# Reading an Interface Edit by Edit: A Nanobody Against an EthD Domain-Containing Protein

The target was an EthD domain-containing protein from the fungal order Pleosporales, and the binder was a nanobody of 116 residues. Both chains are numbered sequentially from their first residue, so the numbers do not follow an antibody numbering scheme.

Target sequence: MSTQSVAIVVAYPSTHPETSEPLQFNMSYYLSHHLPLIERVWAPYGLQSWSINEFQNPCPLTGKTPPYLVQATVYFDTLENFRIALEKAVAETGPDLENFSNVQPVVWVGGEKGTGVVEGVVQ

Starting binder sequence: EVQLVESGGGQVETGGSLRLSCQASGSIFLILSIAWFRQRPGKEREFVATIYIYKSSTTYGSSVKGRFTISRDNAKSTVYLQMNSLKPEDTAVYYCYAKGWISESWGQGTQVTVSS

Predicted starting complex, target first:
């Protein structure tokens, strides 16, 4: 497994930072139109995989509103290739943002530092 | 990198109008939205208006809605803020702000003074 894959986290805040309006996120459009678009335009530039998490609101464990309600993680072979993909495809990806979200996301860069599976218990 | 230059500030009487301009240059293809913020004396910076570049949808702060209009001219890479029915409370330094997927830029600001 490559330890050099780069995780780009794209997270959508639960409220609009300027107006305080709730996030309006069209998950059906996102999964069925936006992500296929992303695959098509970013794959030539090193996109490896992606995952989408939608957080429960309120959080059933804490009773609090999460600061973010939708998180996409995209994996690239290198950060430089992500920067190139972003630049080369912005004319297609930029217009699509308003089709699924009233809030612009925040972006973080990370990397997986470890994984594990818990062994089964033999009965 | 994106550079933003504001212009059009000045002094105007209550009830008057001004038009601010924000000229964008550099890597402008990475921008998703351009906004105006303002900082009134002794106050924190506050949101005024946003325009999204591709679909030109707009959002306004509650204190300026109905009086201010944000618009843009793609040919000149310029965003405008038309300010009508100005009040002394609109006196502030007005800042242009550009946001992309991973980047943000601020202008240097332009002073607007609304006199009684």
């Amino acid at each position: 497994m490559s330890t050099q894959s780069v995780a780009i986290v794209v997270a959508y805040p639960s409220t609009h930072p300027e107006t305080s309006e709730p996030l309006q996120f069209n998950m059906s459009y996102y999964l069925s139109h936006h992500l296929p678009l992303i695959e098509r335009v970013w794959a030539p530039y090193g996109l490896q995989s992606w995952s989408i998490n939608e957080f429960q609101n309120p959080c059933p464990l804490t009773g609090k509103t999460p600061p973010y309600l939708v998180q996409a993680t995209v994996y690239f072979d290198t950060l430089e290739n992500f920067r190139i993909a972003l630049e080369k495809a912005v004319a297609e990806t930029g217009p699509d943002l308003e089709n699924f979200s009233n809030v612009q996301p925040v972006v973080w860069v990370g990397g997986e530092k470890g994984t594990g599976v818990v062994e089964g218990v033999v009965q | 990198e994106v550079q933003l230059v504001e212009s059009g500030g000045g002094q105007v009487e209550t009830g008057g109008s001004l038009r601010l301009s924000c000229q964008a240059s550099g890597s402008i293809f990475l921008i998703l939205s351009i906004a105006w913020f303002r900082q009134r004396p002794g106050k924190e910076r506050e949101f005024v208006a946003t325009i999204y570049i591709y679909k030109s949808s707009t959002t306004y702060g509650s204190s300026v809605k109905g009086r201010f209009t944000i618009s843009r001219d793609n040919a000149k890479s310029t965003v405008y803020l038309q300010m009508n029915s100005l009040k002394p409370e609109d006196t502030a330094v007005y800042y242009c702000y550009a946001k992309g997927w991973i980047s943000e830029s601020w202008g240097q600001g332009t002073q607007v003074t609304v006199s009684s």

Every structure and every outcome below was computed from modeled complexes, not measured. Whether any of these designs binds in reality is unknown.

## The site and the starting interface

The modeled site centered on a target helix carrying Leu86, Glu87, Val90, Thr93, Gly94, Pro95, Leu97, Glu98 and Asn99. Beside it lay a loop from Ser101 to Pro105, then Val107 on a strand, and a separate loop contributed Pro17, Glu18, Thr19 and Glu21. The surface was therefore mixed, with greasy patches next to acidic and polar groups.

In the binder's first loop (CDR1), Phe29 and Leu30 rested on the target's Glu87, Leu32 on Gly94, and Ser33 hydrogen-bonded to Gln104. In the second (CDR2), Tyr52 lay against Glu98 and Gln104, and Tyr54 against Gly94 and Pro95. Lys55 contacted Glu98 and hydrogen-bonded to Asn99, and Ser57 hydrogen-bonded to Glu98. In the third (CDR3), Trp101 covered Leu86, Leu97 and Pro105, Ile102 met Leu86 and Val107, and Lys99 hydrogen-bonded to the backbone of Pro105. Framework residues Phe37 and Phe47 sat on Glu18.

Each trial edited the working design, meaning the best one so far. Before reading each outcome, try to predict it from the heading.

## Trial 1: tyrosine 52 to arginine, serine 57 to threonine

With tyrosine 52 to arginine and serine 57 to threonine, both in CDR2, the binder was expected to bind more tightly. Tyr52 had covered the target's Glu98 and Gln104. Arg52 kept to Glu98, reached Asn102 and hydrogen-bonded to the backbone of Ser101. Ser57 had hydrogen-bonded to Glu98, while Thr57 held no lasting contact. A positive side chain beside an acidic one is a likely reason for the gain, though the two edits were not separated. Both were carried into the working design.

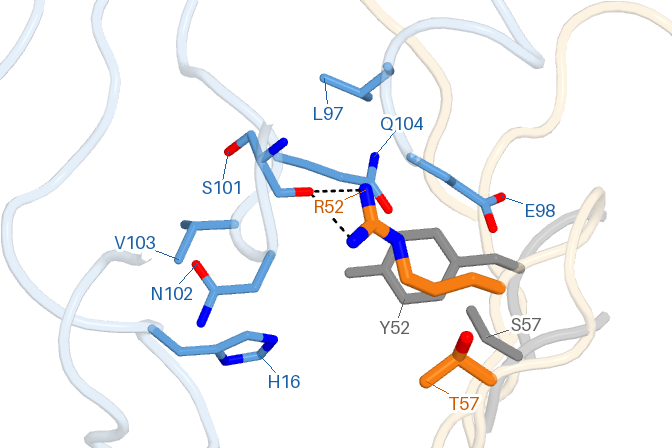
In this close-up of tyrosine 52 to arginine and serine 57 to threonine, the old side chains are gray, the new ones orange, and target residues, including Glu98, Ser101 and Asn102, blue. Throughout, dashed lines are the polar contacts of just the one model drawn; some don't hold up in repeat predictions, and the text doesn't count them.

## Trial 2: phenylalanine 29 to leucine, arginine 52 to aspartate

Flagging phenylalanine 29 to leucine with arginine 52 to aspartate: predicted to be much looser than the working design, which stayed as it was. Phe29 had touched the target's Glu87 and Val90; Leu29 touched Val90 and Ala91. Asp52 gave up Arg52's contacts with Glu98, Asn102 and Ser101 for a hydrogen bond to Gln104, and the whole binder shifted on the site. Placing a negative charge near Glu98 probably hurt, but the share owed to Leu29 is unknown.

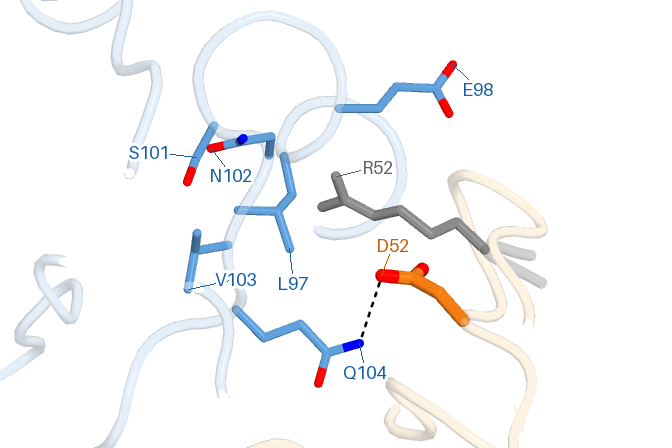
This close-up shows arginine 52 to aspartate with the target's Glu98, Ser101, Asn102 and Gln104.

## Trial 3: phenylalanine 29 to serine, arginine 52 to tyrosine

One would have expected the variant with phenylalanine 29 to serine and arginine 52 to tyrosine to bind the target more weakly than the working design, which was kept. Ser29 only grazed the target's Val90 and lost Glu87. Tyr52 returned to Glu98 and Gln104, without Arg52's hydrogen bond to the Ser101 backbone. Thr57 gained a hydrogen bond to Glu98, but Tyr54's backbone lost its own to the same residue. The small serine covers less surface than phenylalanine, yet this pair cannot say which edit mattered more.

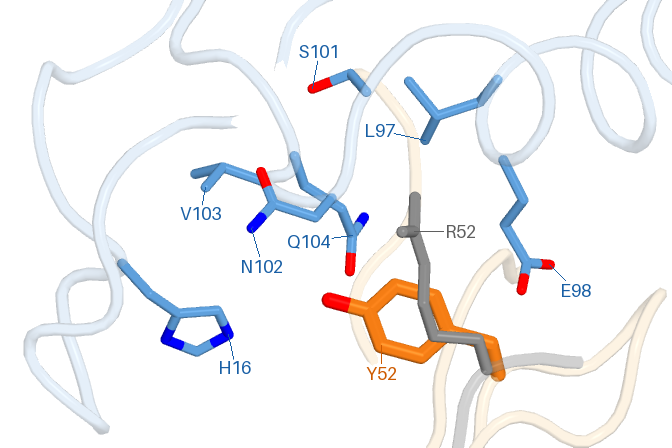
This close-up shows arginine 52 to tyrosine near the target's Glu98, Ser101, Asn102 and Gln104.

## Trial 4: leucine 32 to tyrosine, glycine 100 to tyrosine

With leucine 32 to tyrosine in CDR1 and glycine 100 to tyrosine in CDR3, the binder was expected to bind much less tightly, and the working design stood. Leu32 had rested on the target's Gly94, and Gly100 had lightly brushed Gln104. The model could not place the variant reliably, so there are no new contacts to interpret. Two much bulkier side chains may have been hard to fit, but that is only an inference.

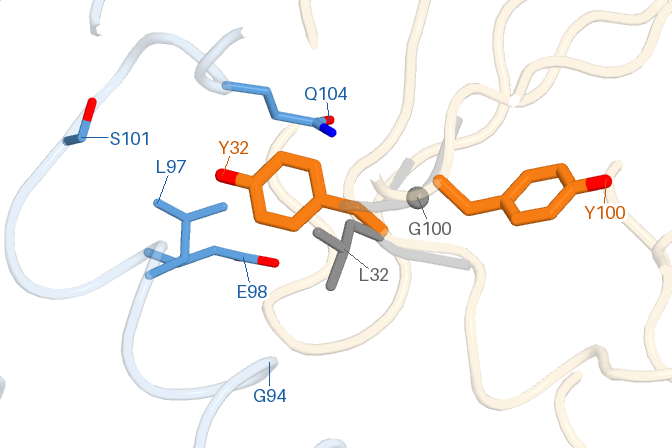
This close-up lays the variant with leucine 32 to tyrosine and glycine 100 to tyrosine onto the earlier design's pose, near the target's Gly94, Leu97 and Gln104.

## Trial 5: arginine 52 to tyrosine, tyrosine 54 to lysine

Flagging arginine 52 to tyrosine with tyrosine 54 to lysine: predicted to be far looser than the working design, which was retained. Arg52 had served the target's Glu98, Asn102 and Ser101. Tyr54 had covered Gly94 and Pro95, with its backbone hydrogen-bonded to Glu98. No dependable placement emerged for the variant. Lysine lacks the aromatic ring that tyrosine had set against Pro95, which may have contributed.

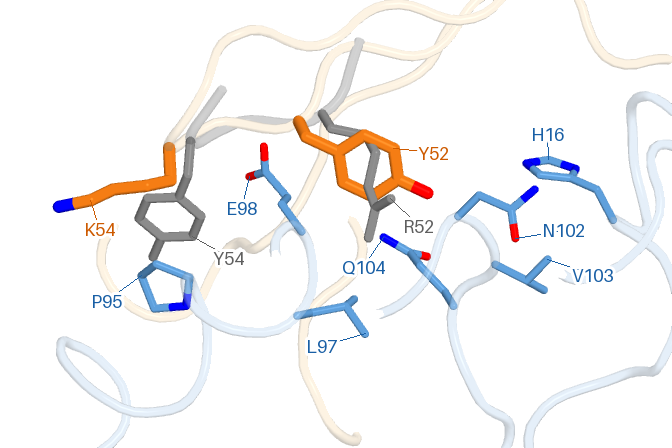
This close-up shows arginine 52 to tyrosine and tyrosine 54 to lysine near the target's Pro95, Glu98 and Gln104.

## Trial 6: arginine 52 to tyrosine

One would have expected the arginine 52 to tyrosine variant to bind the target more weakly than the working design, which was unchanged. Here the edit stood alone. Tyr52 touched the target's Glu98 and Gln104 but lost Asn102 and the hydrogen bond to the Ser101 backbone. Thr57 gained a hydrogen bond to Glu98, apparently not enough to compensate. Tyrosine's lack of positive charge beside Glu98 is a plausible reason. The drop was smaller than in Trial 5, which suggests that Lys54 had added harm of its own.

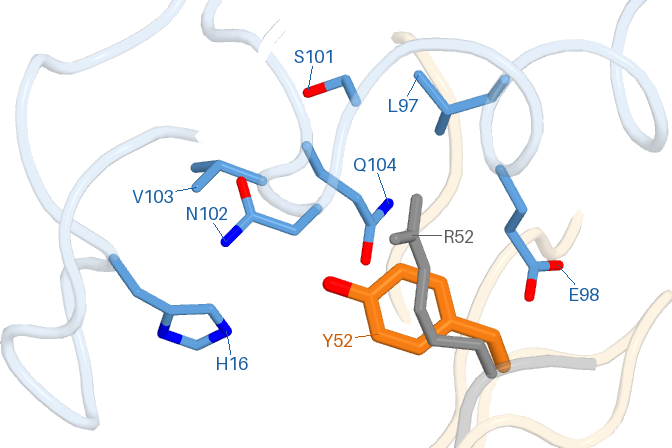
This close-up shows arginine 52 to tyrosine alone, with the target's Glu98, Ser101, Asn102 and Gln104.

## Trial 7: tryptophan 101 to glutamine

With tryptophan 101 to glutamine in CDR3, the binder was expected to bind much less tightly, so the working design remained. Trp101 had covered the target's Leu86, Thr93, Leu97 and Pro105. With Gln101 the model found no trustworthy placement. Glutamine is smaller and polar, probably a poor replacement for a large aromatic ring on a mostly greasy patch.

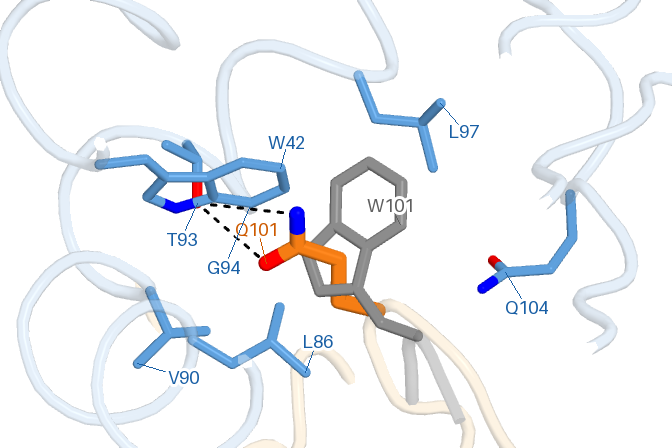
This close-up shows tryptophan 101 to glutamine near the target's Leu86, Thr93 and Leu97.

## Trial 8: serine 33 to threonine, tryptophan 101 to glutamate

Flagging serine 33 to threonine with tryptophan 101 to glutamate: predicted to be far looser than the working design, which was kept. Thr33 preserved the hydrogen bond to the target's Gln104. Glu101 held on to Leu86 alone, losing Thr93, Leu97 and Pro105. A charged side chain suits that nonpolar patch badly, so Glu101 is the likelier culprit, although the pair was not split.

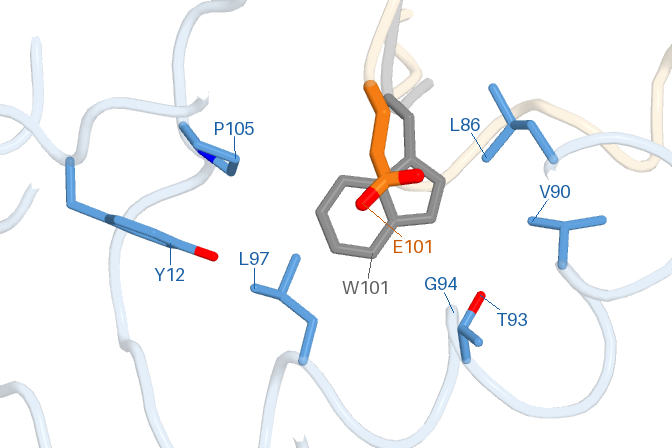
This close-up shows tryptophan 101 to glutamate near the target's Leu86, Thr93, Leu97 and Pro105.

## Trial 9: arginine 52 to tyrosine, tyrosine 54 to tryptophan

One would have expected the variant with arginine 52 to tyrosine and tyrosine 54 to tryptophan to bind the target much more weakly than the working design, which stayed in place. Tyr52 made its familiar contacts with the target's Glu98 and Gln104. Trp54 spread over Val90, Ala91, Gly94 and Pro95, but its backbone no longer hydrogen-bonded to Glu98. The wider nonpolar coverage evidently did not make up for the losses in the prediction.

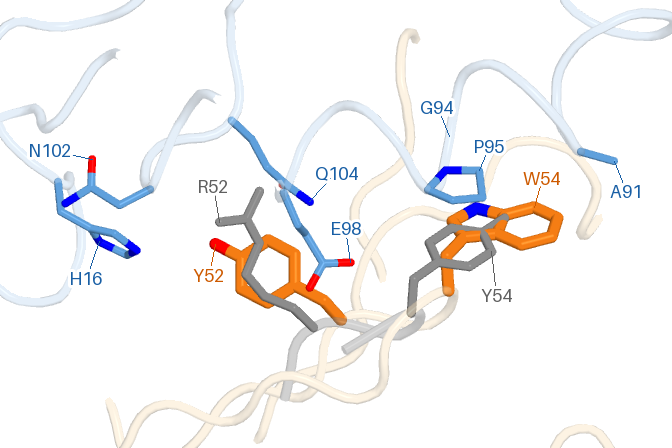
This close-up shows tyrosine 54 to tryptophan and arginine 52 to tyrosine near the target's Ala91, Pro95, Glu98 and Gln104.

## Trial 10: leucine 30 to threonine

With leucine 30 to threonine in CDR1, the binder was expected to bind about as tightly as before, and the working design was left unchanged. Leu30 had rested on the target's Val90, which Thr30 only skimmed. That single nonpolar contact probably contributed little in this pose.

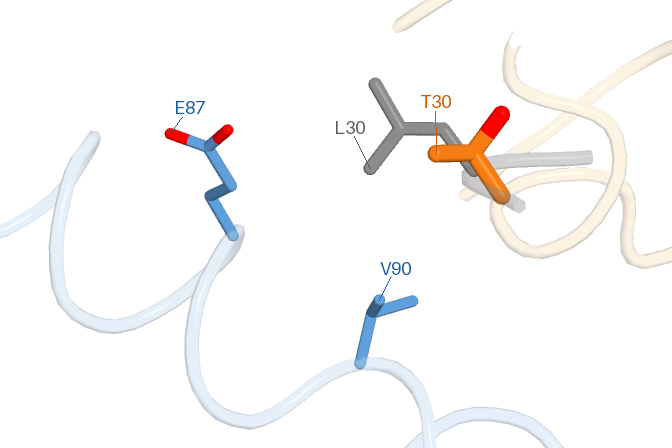
This close-up shows leucine 30 to threonine beside the target's Glu87 and Val90.

## Trial 11: lysine 55 to phenylalanine, isoleucine 102 to leucine

Flagging lysine 55 to phenylalanine with isoleucine 102 to leucine: predicted to be much looser than the working design, which stood. Phe55 kept its backbone hydrogen bond to the target's Glu98 and touched Asn102, Val103 and Gln104, but lost the hydrogen bond to Asn99. Leu102 left Val107 for Phe82 and Arg83. The binder shifted, and Ser33 lost its hydrogen bond to Gln104. Arg52 even gained a salt bridge with Glu18, so a tally of contacts does not explain the size of the drop.

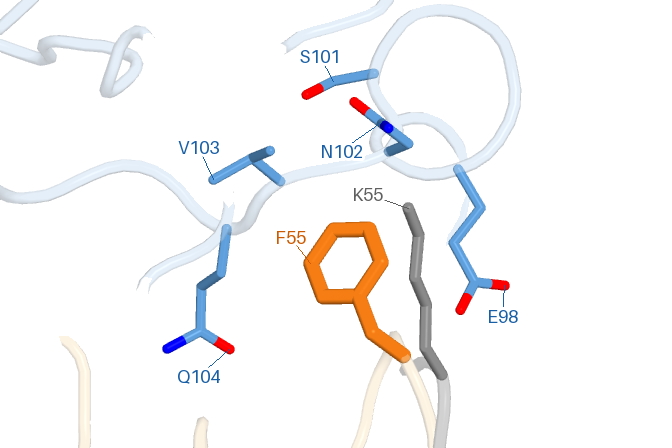
This close-up lays the old binder onto the new pose to show lysine 55 to phenylalanine near the target's Glu98, Asn102, Val103 and Gln104.

## Trial 12: serine 33 to methionine, tyrosine 54 to tryptophan

One would have expected the variant with serine 33 to methionine and tyrosine 54 to tryptophan to bind the target more weakly than the working design, which was retained. Trp54 reproduced Tyr54's contacts with the target's Gly94, Pro95 and Glu98. Met33 lay against Gln104 but lost Ser33's hydrogen bond to it. Swapping a polar side chain for a nonpolar one may explain the loss, though the pair leaves this open.

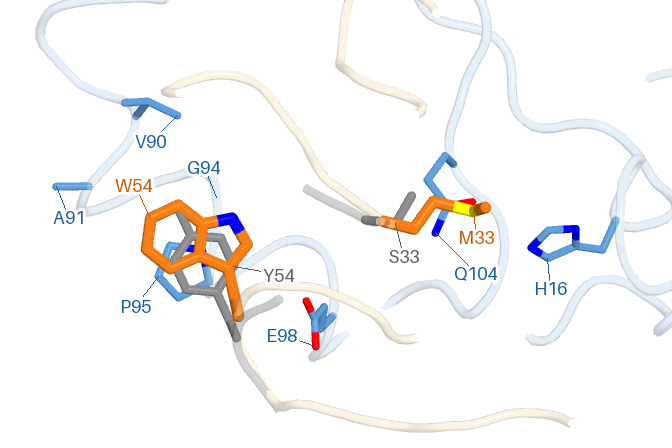
This close-up shows tyrosine 54 to tryptophan and serine 33 to methionine near the target's Pro95, Glu98 and Gln104.

## Trial 13: arginine 52 to leucine

With arginine 52 to leucine, the binder was expected to bind less tightly, and the working design was kept. Leu52 touched only the target's Glu98, losing Asn102 and the hydrogen bond to the Ser101 backbone. Leucine has neither charge nor hydrogen-bonding groups in its side chain, which probably makes it a poor partner for this acidic, polar spot.

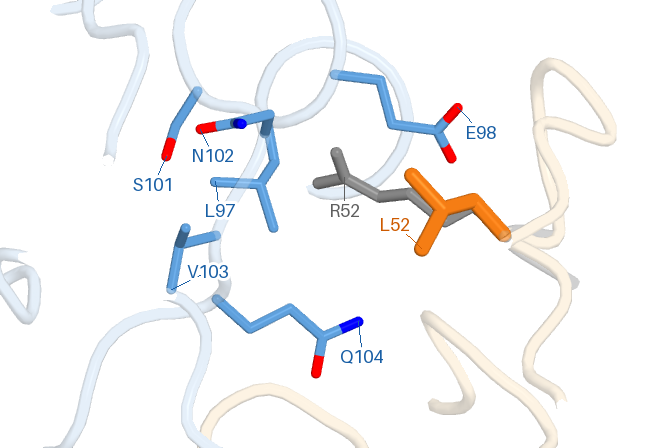
This close-up shows arginine 52 to leucine with the target's Glu98, Ser101 and Asn102.

## Trial 14: leucine 32 to asparagine, tyrosine 54 to methionine

Flagging leucine 32 to asparagine with tyrosine 54 to methionine: predicted to be far looser than the working design, which was unchanged. Leu32 had met the target's Gly94, and Tyr54 had covered Gly94 and Pro95 while its backbone bonded to Glu98. The variant could not be placed with any assurance. The edits removed a nonpolar side chain and an aromatic one, but their shares cannot be told apart.

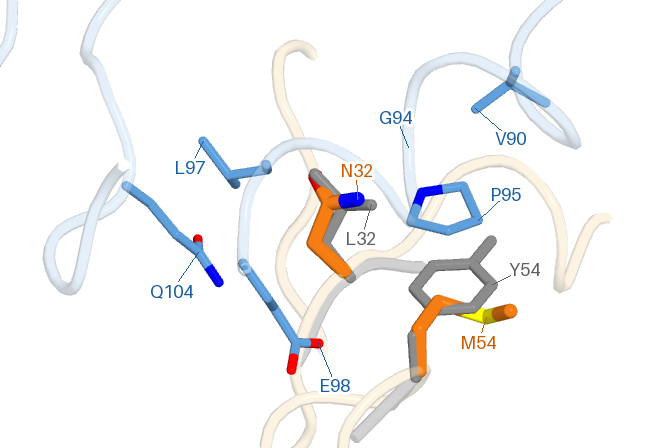
This close-up shows tyrosine 54 to methionine and leucine 32 to asparagine near the target's Gly94, Pro95, Leu97 and Glu98.

## Trial 15: phenylalanine 29 to lysine

One would have expected the phenylalanine 29 to lysine variant to bind the target more tightly than the working design, and Lys29 was carried forward. Phe29 had rested on the target's Glu87 and Val90; Lys29 merely skimmed Val90. Nearby, Leu30 gained Leu86, and Leu32 exchanged Gly94 for Leu97 and Gln104. A positive charge in the neighborhood of Glu87 may have helped, but the model showed no direct contact between them.

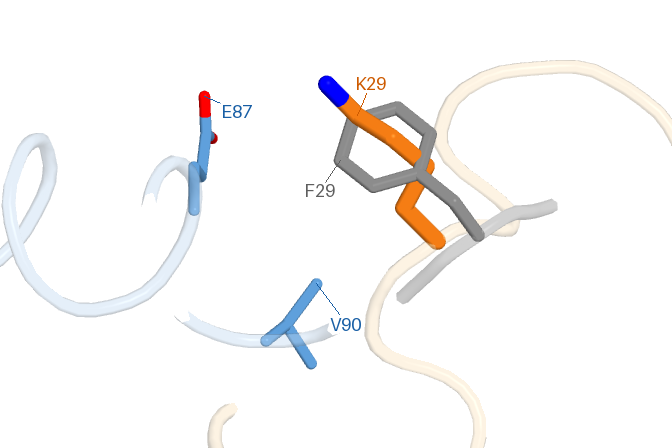
This close-up shows phenylalanine 29 to lysine beside the target's Glu87 and Val90.

## Trial 16: arginine 52 to tyrosine, now alongside lysine 29

With arginine 52 to tyrosine in the updated working design, the binder was expected to bind less tightly, so Arg52 stayed. Tyr52 again met the target's Glu98 and Gln104 without Asn102 or the Ser101 backbone. Leu30 lost Leu86, and Leu32 moved back from Leu97 and Gln104 to Gly94. The result agreed with Trial 6, and the missing positive charge remains the simplest inference.

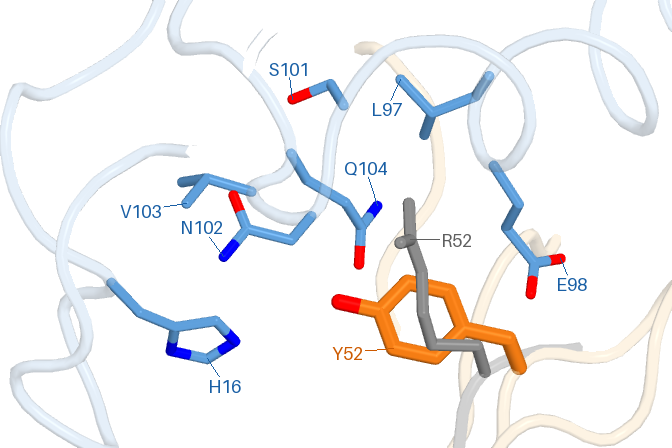
This close-up shows arginine 52 to tyrosine with the target's Glu98, Ser101, Asn102 and Gln104.

## Trial 17: lysine 55 to isoleucine, tryptophan 101 to valine

Flagging lysine 55 to isoleucine with tryptophan 101 to valine: predicted to be much looser than the working design, which was kept. Lys55 had contacted the target's Glu98 and hydrogen-bonded to Asn99, while Trp101 had covered Leu86, Leu97 and Pro105. The variant had no reliable placement. Valine is nonpolar but much smaller than tryptophan, so lost coverage is a reasonable suspicion.

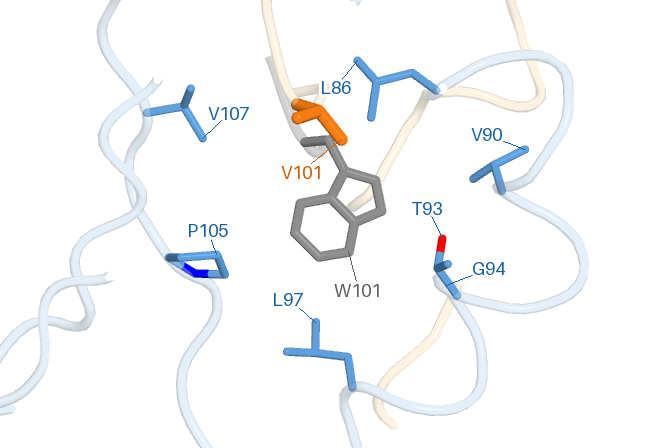
This close-up shows tryptophan 101 to valine near the target's Leu86, Leu97, Pro105 and Val107.

## Trial 18: leucine 32 to phenylalanine, isoleucine 102 to threonine

One would have expected the variant with leucine 32 to phenylalanine and isoleucine 102 to threonine to bind the target more weakly than the working design, which was retained. Phe32 kept the target's Leu97 and Gln104 and added Pro105. Thr102 only skimmed Leu86 and lost Val107. Trp101 gave up Leu97 and Pro105 for Val10 and Val107, and Ser33 lost its hydrogen bond to Gln104. Threonine's smaller nonpolar surface may have mattered, but the edits were not separated.

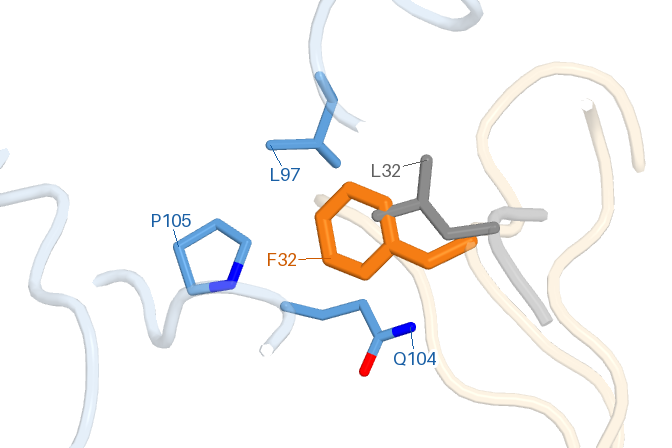
This close-up shows leucine 32 to phenylalanine near the target's Leu97, Gln104 and Pro105.

## The best design

The best design was the one reached in Trial 15. It differed from the start by Lys29, Arg52 and Thr57, and was predicted to bind much more tightly than the starting binder.

Final binder sequence: EVQLVESGGGQVETGGSLRLSCQASGSIKLILSIAWFRQRPGKEREFVATIRIYKSTTTYGSSVKGRFTISRDNAKSTVYLQMNSLKPEDTAVYYCYAKGWISESWGQGTQVTVSS

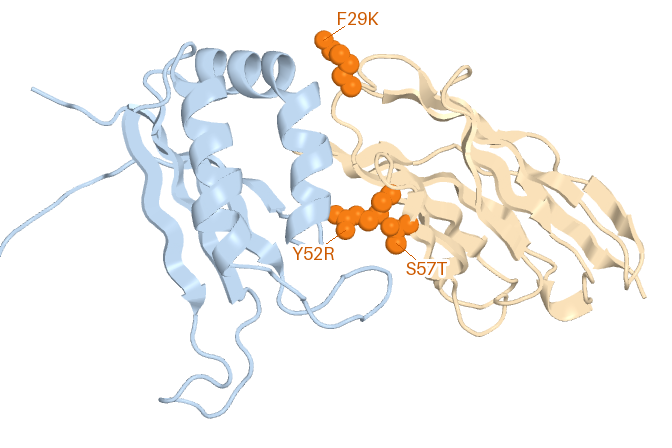
The whole final complex is shown with the target in pale blue, the binder in pale orange, and the side chains that differ from the start as orange spheres.

## What this target wants from a binder

The predictions favor a positive side chain at binder position 52, facing the target's Glu98 and the Ser101 to Asn102 stretch. This is the best-supported lesson: tyrosine and leucine each lost when tried alone, and aspartate lost heavily as part of a pair. Position 29 also favored lysine over phenylalanine in a clean comparison, although its mechanism is less clear. Thr57 arrived together with Arg52, so its own value is unknown.

At position 101, the predictions favor keeping the large aromatic tryptophan over the target's Leu86, Leu97 and Pro105. Glutamine alone was costly, and glutamate and valine each appeared in pairs that fell far behind. Small, polar or acidic replacements are best avoided there.

Other positions call for more caution, because their edits came only in pairs. Tyr54, against Gly94 and Pro95, was never improved upon by lysine, tryptophan or methionine. Leu32, Ser33, Lys55 and Ile102 likewise belonged to no winning change, so the safer course is to keep a nonpolar side chain at 32 and 102, a small hydroxyl-bearing one at 33, and lysine at 55. Position 30 looked tolerant, but it was tested before Lys29 arrived and Leu30 gained Leu86, so that freedom may not persist.

The wider lesson is to match each patch of the target: positive charge near its glutamates, broad nonpolar cover over its leucines and prolines. More contacts did not always mean a better prediction, and testing edits singly is what makes the reasons readable.